Side-chain swaps in a minibinder against a head-to-tail adaptor

The target is the head-to-tail adaptor from Corynebacterium.

Target sequence, possibly a single domain: MPEELPEHGITPSMVAAGTTMPEQHVIDAAVHTVRSLCGWHVWPVREETVTVDTTGDDVVFLPTKRLHNVTEVSIDNEQIPPGEWSFSADGMLQLTRRPPAGFRRLAATITHGYDEVPDLAGVIGQMARRAGAPQESYQVGGISVGAPGAVTPQSTEWRIVDLYKLGPMP

Starting binder sequence: SPEEEERYRRLLGMLQKLFAKFGITDMGPPPEVMTRENFRRYLEALRERFKDRPRAVSFVARFLSVVQ

In silico complex, binder last:
């Protein structure tokens, strides 16, 4: 167990239930799976530079559902002055002029993500506890079939994951 | 203004493409005059109609955020 806290902040003691306390690497794998299903990191709030395609429209979709700030925007590595763009909390970037269309032409430095996601953390804990539990088997027609430890969300858990899932991009 | 109406029609076109990728092809008729208020009301109606589909609500919220 490393001295460093995981960047996502979920530890074995936080997700322990009864006699089950999953190891950190199992929790980390569940976090990775959920983020992959969502299509972005989701939490915590972080700053990063993202690169997106341009469509030729002056409204650009950024890959986030919770946008706190935008500090830089560039097209083809040339900065756009701050007065020539604005953004919304839901990840829409408005430019004053239409950009040329093309692959990966717009870069933006953004501060985004949720501060915390206790509902999603609950799902991750459930997934981690299942992944760390011994598998059981059962018989079907004389053939033994193992019941796999679930590394993906169950149907009720998907309702929560869907709240955070980044939709298709234009 | 004509420029604003064109902007809202472009935004509607983008939303229609996103909804189609999501399996929603019937969004009801858009307003004949695409003023800011008419577009906002149209978006609010979509949010209510599709309130049981979280990703559809999320798309509409993104578009509402730039209409103000």
């Amino acid at each position: 167990m490393p001295e460093e806290l995981p960047e996502h902040g979920i530890t074995p003691s936080m997700v322990a239930a009864g006699t089950t306390m999953p190891e950190q690497h199992v929790i980390d794998a569940a976090v990775h799976t959920v983020r992959s299903l969502c299509g972005w990191h989701v939490w915590p709030v972080r700053e990063e530079t993202v690169t997106v395609d341009t469509t030729g429209d002056d409204v650009v979709f950024l890959p986030t559902k919770r946008l706190h700030n935008v500090t830089e925007v560039s097209i083809d590595n040339e900065q756009i002055p701050p007065g020539e763009w604005s953004f919304s909390a839901d990840g829409m970037l408005q430019l004053t002029r239409r950009p040329p269309a093309g692959f990966r032409r717009l870069a933006a430095t953004i501060t985004h993500g949720y501060d915390e996601v206790p509902d999603l953390a609950g799902v991750i804990g459930q997934m981690a506890r299942r992944a760390g539990a011994p598998q059981e088997s059962y018989q079907v027609g004389g053939i033994s079939v193992g019941a796999p430890g679930a590394v993906t969300p169950q149907s009720t858990e998907w309702r929560i994951v869907d709240l955070y899932k980044l939709g298709p991009m234009p | 203004s004509p420029e604003e109406e064109e902007r809202y029609r472009r935004l509607l076109g983008m939303l229609q493409k996103l909804f189609a990728k999501f399996g929603i092809t019937d969004m009801g008729p858009p307003p004949e005059v695409m003023t800011r208020e008419n577009f906002r009301r149209y978006l609010e109606a979509l949010r209510e109609r599709f309130k049981d589909r979280p990703r559809a609500v999320s798309f509409v919220a993104r578009f509402l955020s730039v209409v103000q």

All structures and outcomes here are computed predictions, plausible but unverified by measurement.

Would you expect swapping the binder's Ser65 to Ala to loosen its hold on the target?

Prediction: Yes, it loosens. In the starting design, Ser65 on helix 3 hydrogen-bonds to target Ser88. Alanine lacks the hydroxyl for that bond, a likely cause, although the variant cannot be placed reliably on the target. The starting design remains the running best.

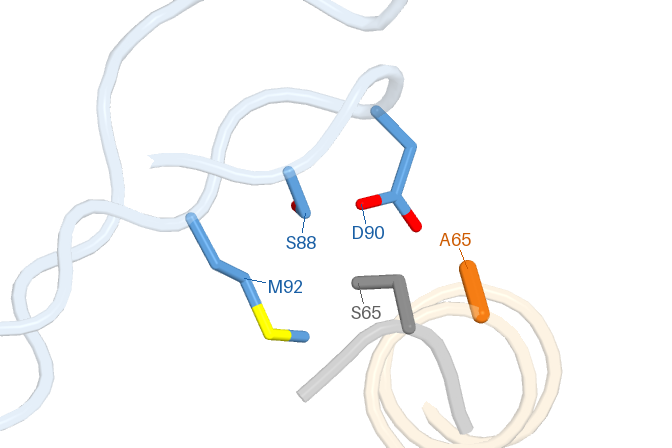
Ser65 to Ala, with the old side chain in gray, the new one in orange, and target Ser88, Asp90 and Met92 in blue. These views use one predicted model apiece and draw its polar contacts as dashes; the text follows the consensus of the predictions, so the two can differ.

What does Arg62 to Ser do to affinity for the target?

Prediction: It reduces it. Arg62, on helix 3, lies against target Phe61, Asp90 and Met92 and hydrogen-bonds to the target backbone at Leu62, Thr64, Asp90 and Gly91. Serine is probably far too short to span these partners. No convincing bound arrangement emerges, and arginine stays.

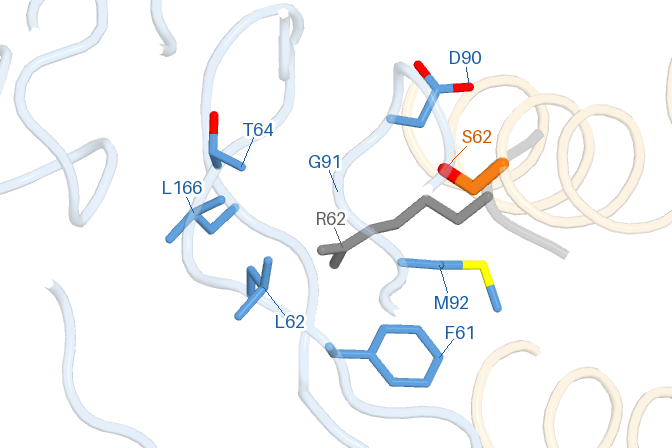
Arg62 to Ser, with target Phe61, Leu62, Thr64, Asp90, Gly91 and Met92.

Does binding survive Leu11 to Phe intact?

Prediction: No, it weakens. Leu11, on helix 1, rests against target Val59. Phenylalanine is also hydrophobic, but its larger, rigid ring may fit poorly there. The variant's position is too uncertain to confirm this, and leucine is kept.

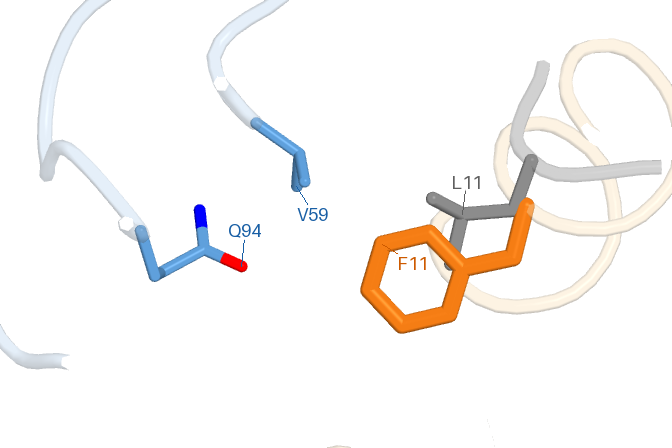
Leu11 to Phe, beside target Val59 and Gln94.

Is there any binding penalty from Arg55 to Tyr?

Prediction: None; it is a bonus. Arg55, on helix 3, lies against target Lys165, bringing like charges together. Neutral tyrosine hydrogen-bonds to that lysine and packs along the target loop from Lys165 to Pro168. Relief of repulsion and broader packing probably outweigh the contact lost between binder Pro54 and target Leu163. This variant becomes the running best.

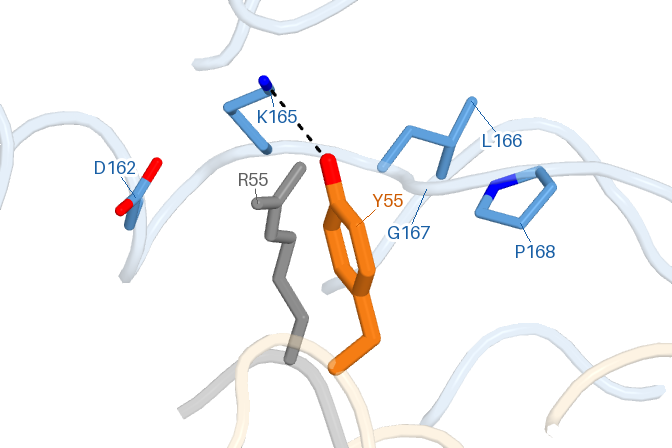
Arg55 to Tyr, with target Lys165, Leu166, Gly167 and Pro168.

How does a variant with Ala61 to Asn compare with the running best?

Prediction: It probably underperforms. Either residue at this helix 3 position only grazes target Asp90, so the local contacts offer little explanation. Binder Tyr55 does lose its packing against target Pro168, which may contribute. Alanine stays.

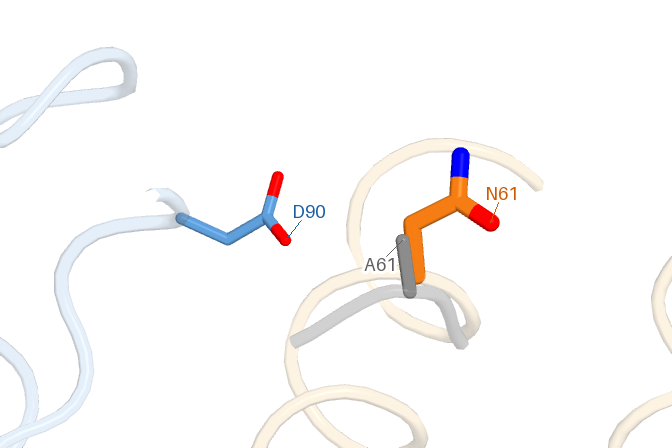
Ala61 to Asn, near target Asp90.

Does the binder bind better with Tyr55 to Gln and Val66 to Ser together?

Prediction: No, far worse. These helix 3 swaps remove the ring lying along the target's Lys165 loop and put a small polar group where valine meets target Met92. The variant has no dependable bound structure, and this pairing cannot show which swap is responsible. It is set aside.

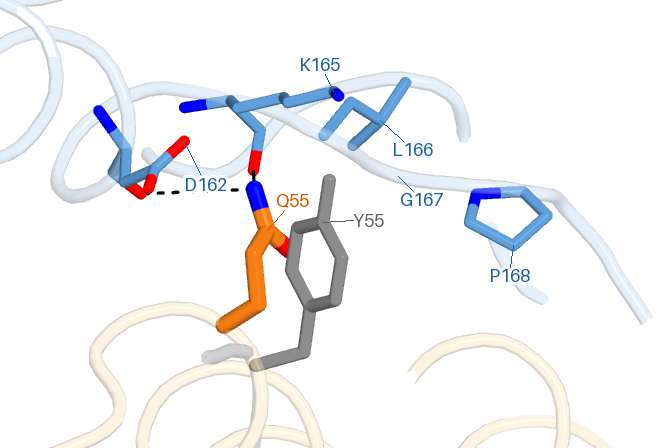
Tyr55 to Gln, with target Asp162 and Lys165 through Pro168.

Would you expect Phe22 to Leu to loosen the binder's grip?

Prediction: Yes, it loosens. Both side chains reach from helix 1 to target Pro168, so the contacts do not explain the difference. The smaller leucine may fill the space less well among its present neighbours. The running best keeps Phe22.

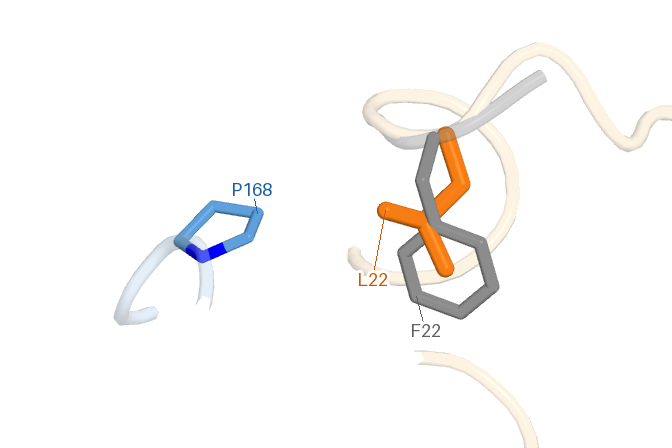
Phe22 to Leu, beside target Pro168.

What do Phe59 to Ile and Ser65 to Gly together do to affinity?

Prediction: They reduce it. On helix 3, Phe59 packs against target Phe61 and Pro168, whereas isoleucine finds no lasting partner. Glycine gives up the hydrogen bond to target Ser88 and tends to destabilize helices. Binder Pro54 gains contact with target Asp162, apparently too little to compensate. Either swap could be at fault, and neither is kept.

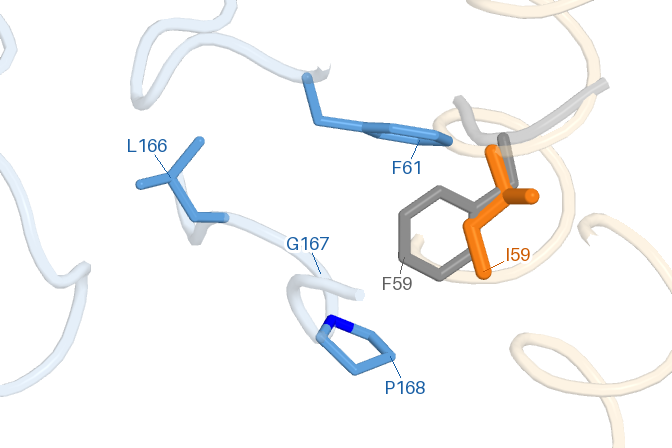
Phe59 to Ile, with target Phe61, Leu166, Gly167 and Pro168.

Does binding come through Arg7 to Val intact?

Prediction: No, it weakens sharply. Arg7 extends from helix 1 to hydrogen-bond with target Gln94. Valine's short, nonpolar side chain cannot do that, which may be why the model finds no trustworthy placement for the binder. Arg7 stays.

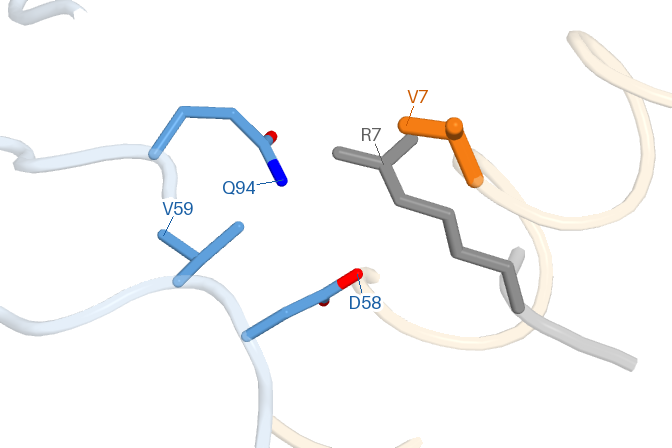
Arg7 to Val, with target Asp58, Val59 and Gln94.

Is there any binding penalty from Arg7 to Phe?

Prediction: Yes, a large one. Phenylalanine offers more bulk than valine, but it also lacks the charge and cannot make the hydrogen bond to target Gln94. The complex is again uncertain, suggesting that size alone cannot replace arginine's polar tip. The running best is unchanged.

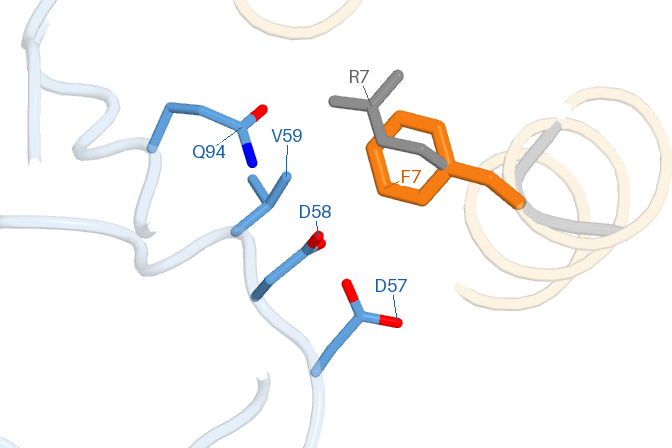
Arg7 to Phe, laid onto the earlier design's pose, with target Asp57, Asp58, Val59 and Gln94.

How does combining Tyr55 to Gln with Phe59 to Val measure up against the running best?

Prediction: It probably outperforms it. Of tyrosine's contacts, glutamine retains only packing against target Lys165. Valine has no consistent contact, where phenylalanine meets target Phe61 and Pro168. Elsewhere, however, binder Leu18 gains packing against target Pro168, and binder Pro54 against target Asp162 and Leu163.

Removing both rings may let neighbouring residues settle closer, though neither swap can be credited alone. Since Gln55 is acceptable here, suspicion for the earlier paired loss shifts toward Val66 to Ser, without proof. Gln55 and Val59 join the running best.

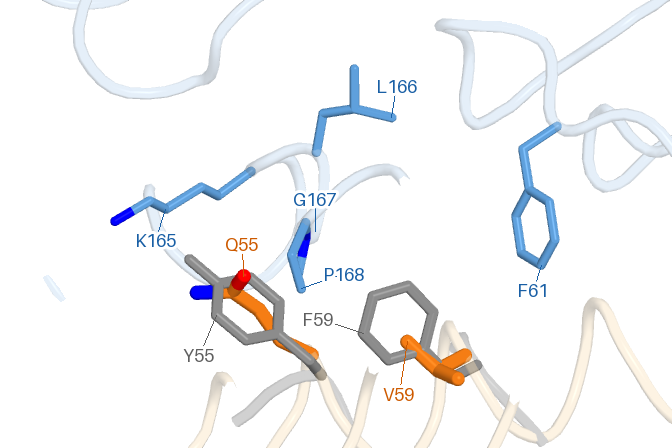
Tyr55 to Gln and Phe59 to Val, with target Phe61 and Lys165 through Pro168.

Does this new running best bind better with Phe22 to Leu?

Prediction: Yes, better. Leucine preserves the contact with target Pro168, while the surroundings change. Binder Leu18 now meets target Met169, binder Val59 reaches target Pro168, and binder Ser58 hydrogen-bonds to target Lys65, although binder Arg62 loses its bond to the backbone of target Asp90.

The swap that hurts alongside Tyr55 and Phe59 thus helps alongside Gln55 and Val59, perhaps because the smaller side chains fit around the target loop as a set. Leu22 is carried forward.

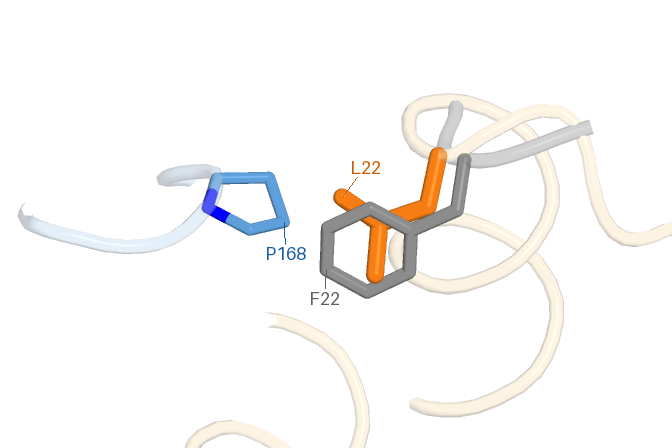
Phe22 to Leu, with target Pro168.

Would you expect Met14 to Tyr to loosen the hold on the target?

Prediction: Yes, it loosens. Flexible Met14, on helix 1, lies across target Asp57, Val59 and Phe61. Tyrosine packs against and hydrogen-bonds to target Thr55 and Asp57, but leaves the hydrophobic pair. Binder Arg62 regains its bond to the target backbone at Asp90 and loses the one at Thr64. Also lost are binder Arg10's salt bridge to target Asp58 and binder Ser58's bond to target Lys65. The new hydrogen bonds seem not to repay these losses, so methionine stays.

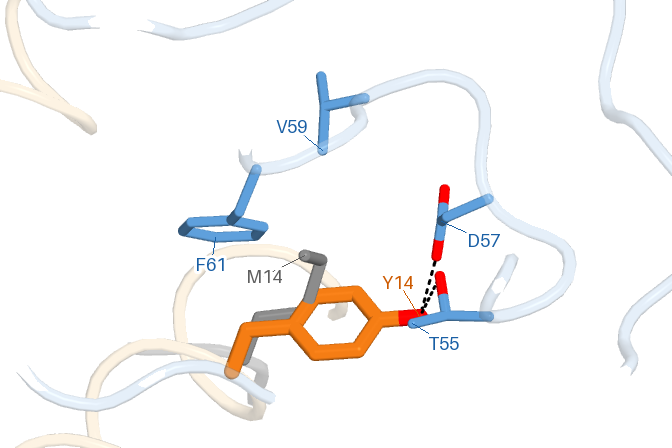
Met14 to Tyr, with target Thr55, Asp57, Val59 and Phe61.

What happens to affinity with Arg10 to Pro and Gln55 to His?

Prediction: It falls steeply. Arg10 forms salt bridges with target Asp57 and Asp58, despite lying against the like-charged target Arg98. Gln55, in the running best, bonds to the backbone of target Asp162 and touches target Lys165. Proline removes the charge and may distort helix 1, but histidine's share is unknown, and the variant cannot be positioned with confidence. Both swaps are dropped.

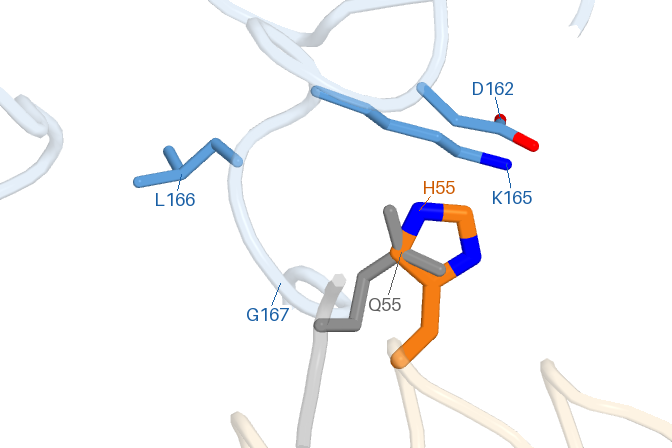
Gln55 to His, with target Asp162, Lys165, Leu166 and Gly167.

Does binding survive Arg7 to Met and Lys21 to Asn intact?

Prediction: No, it weakens greatly. Methionine cannot reproduce Arg7's hydrogen bond to target Gln94. Farther along helix 1, Lys21 rests against target Pro168 and bonds to the backbone of target Met169, a reach asparagine may lack. No reliable complex results. The loss fits the other Arg7 variants, though either swap could contribute, and neither is kept.

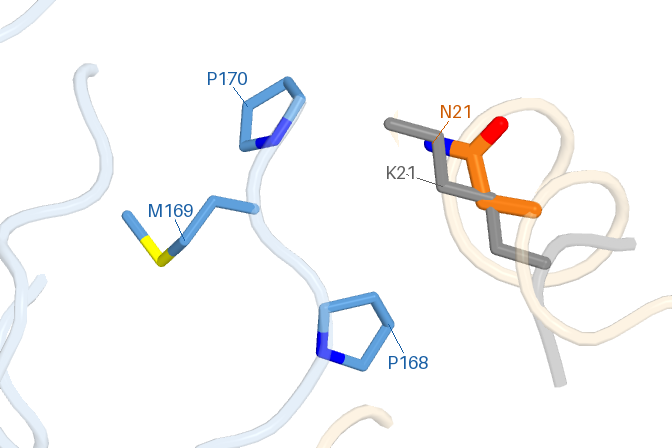
Lys21 to Asn, with target Pro168, Met169 and Pro170.

Is there any binding penalty from Ser65 to Leu?

Prediction: Yes, a heavy one. Leucine trades the hydrogen bond to target Ser88 for packing against target Asp90, a charged partner ill suited to a greasy side chain. Binder Pro54 also loses contact with target Leu163, and binder Arg62 its bond to the backbone of target Thr64. The added bulk may displace helix 3. Serine stays.

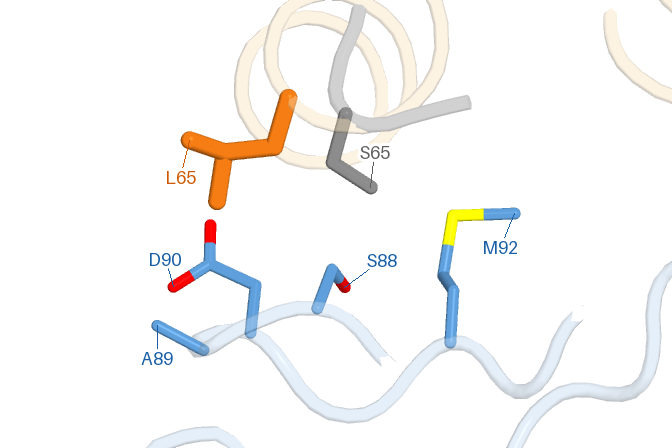
Ser65 to Leu, with target Ser88, Ala89, Asp90 and Met92.

The best design overall carries Phe22 to Leu, Arg55 to Gln and Phe59 to Val, and is predicted to be a far better binder than the start.

Final sequence: SPEEEERYRRLLGMLQKLFAKLGITDMGPPPEVMTRENFRRYLEALRERFKDRPQAVSVVARFLSVVQ

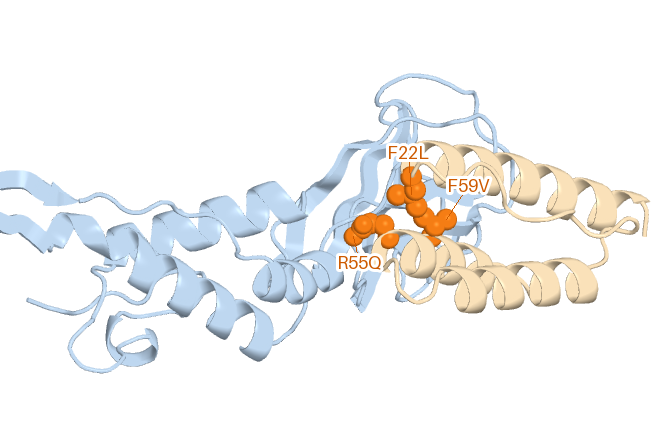
The whole final complex, with the target in pale blue, the binder in pale orange, and the changed side chains Leu22, Gln55 and Val59 as orange spheres.

For this target, the predictions favor a binder that surrounds hydrophobic packing with specific polar contacts. Binder Leu11, Met14, Leu18, Phe63 and Val66 cover the strand surface formed by target Val59, Phe61 and Met92. Around them, the favored binder keeps Arg7 for target Gln94, Arg62 for the target backbone, and the small hydroxyl-bearing Ser65 for target Ser88. Binder Arg10 and Lys21 also appear useful as long, positive side chains, though they are changed only in paired swaps.

Along the target's Lys165 to Pro170 loop, the predictions favor a neutral residue at binder position 55 and the moderately sized combination of Leu22, Gln55 and Val59, whose benefit depends on context. They disfavor nonpolar replacements for binder Arg7 or Ser65, a shortened Arg62, asparagine at position 61, the aromatic rings tried at positions 11 and 14, and probably proline within helix 1.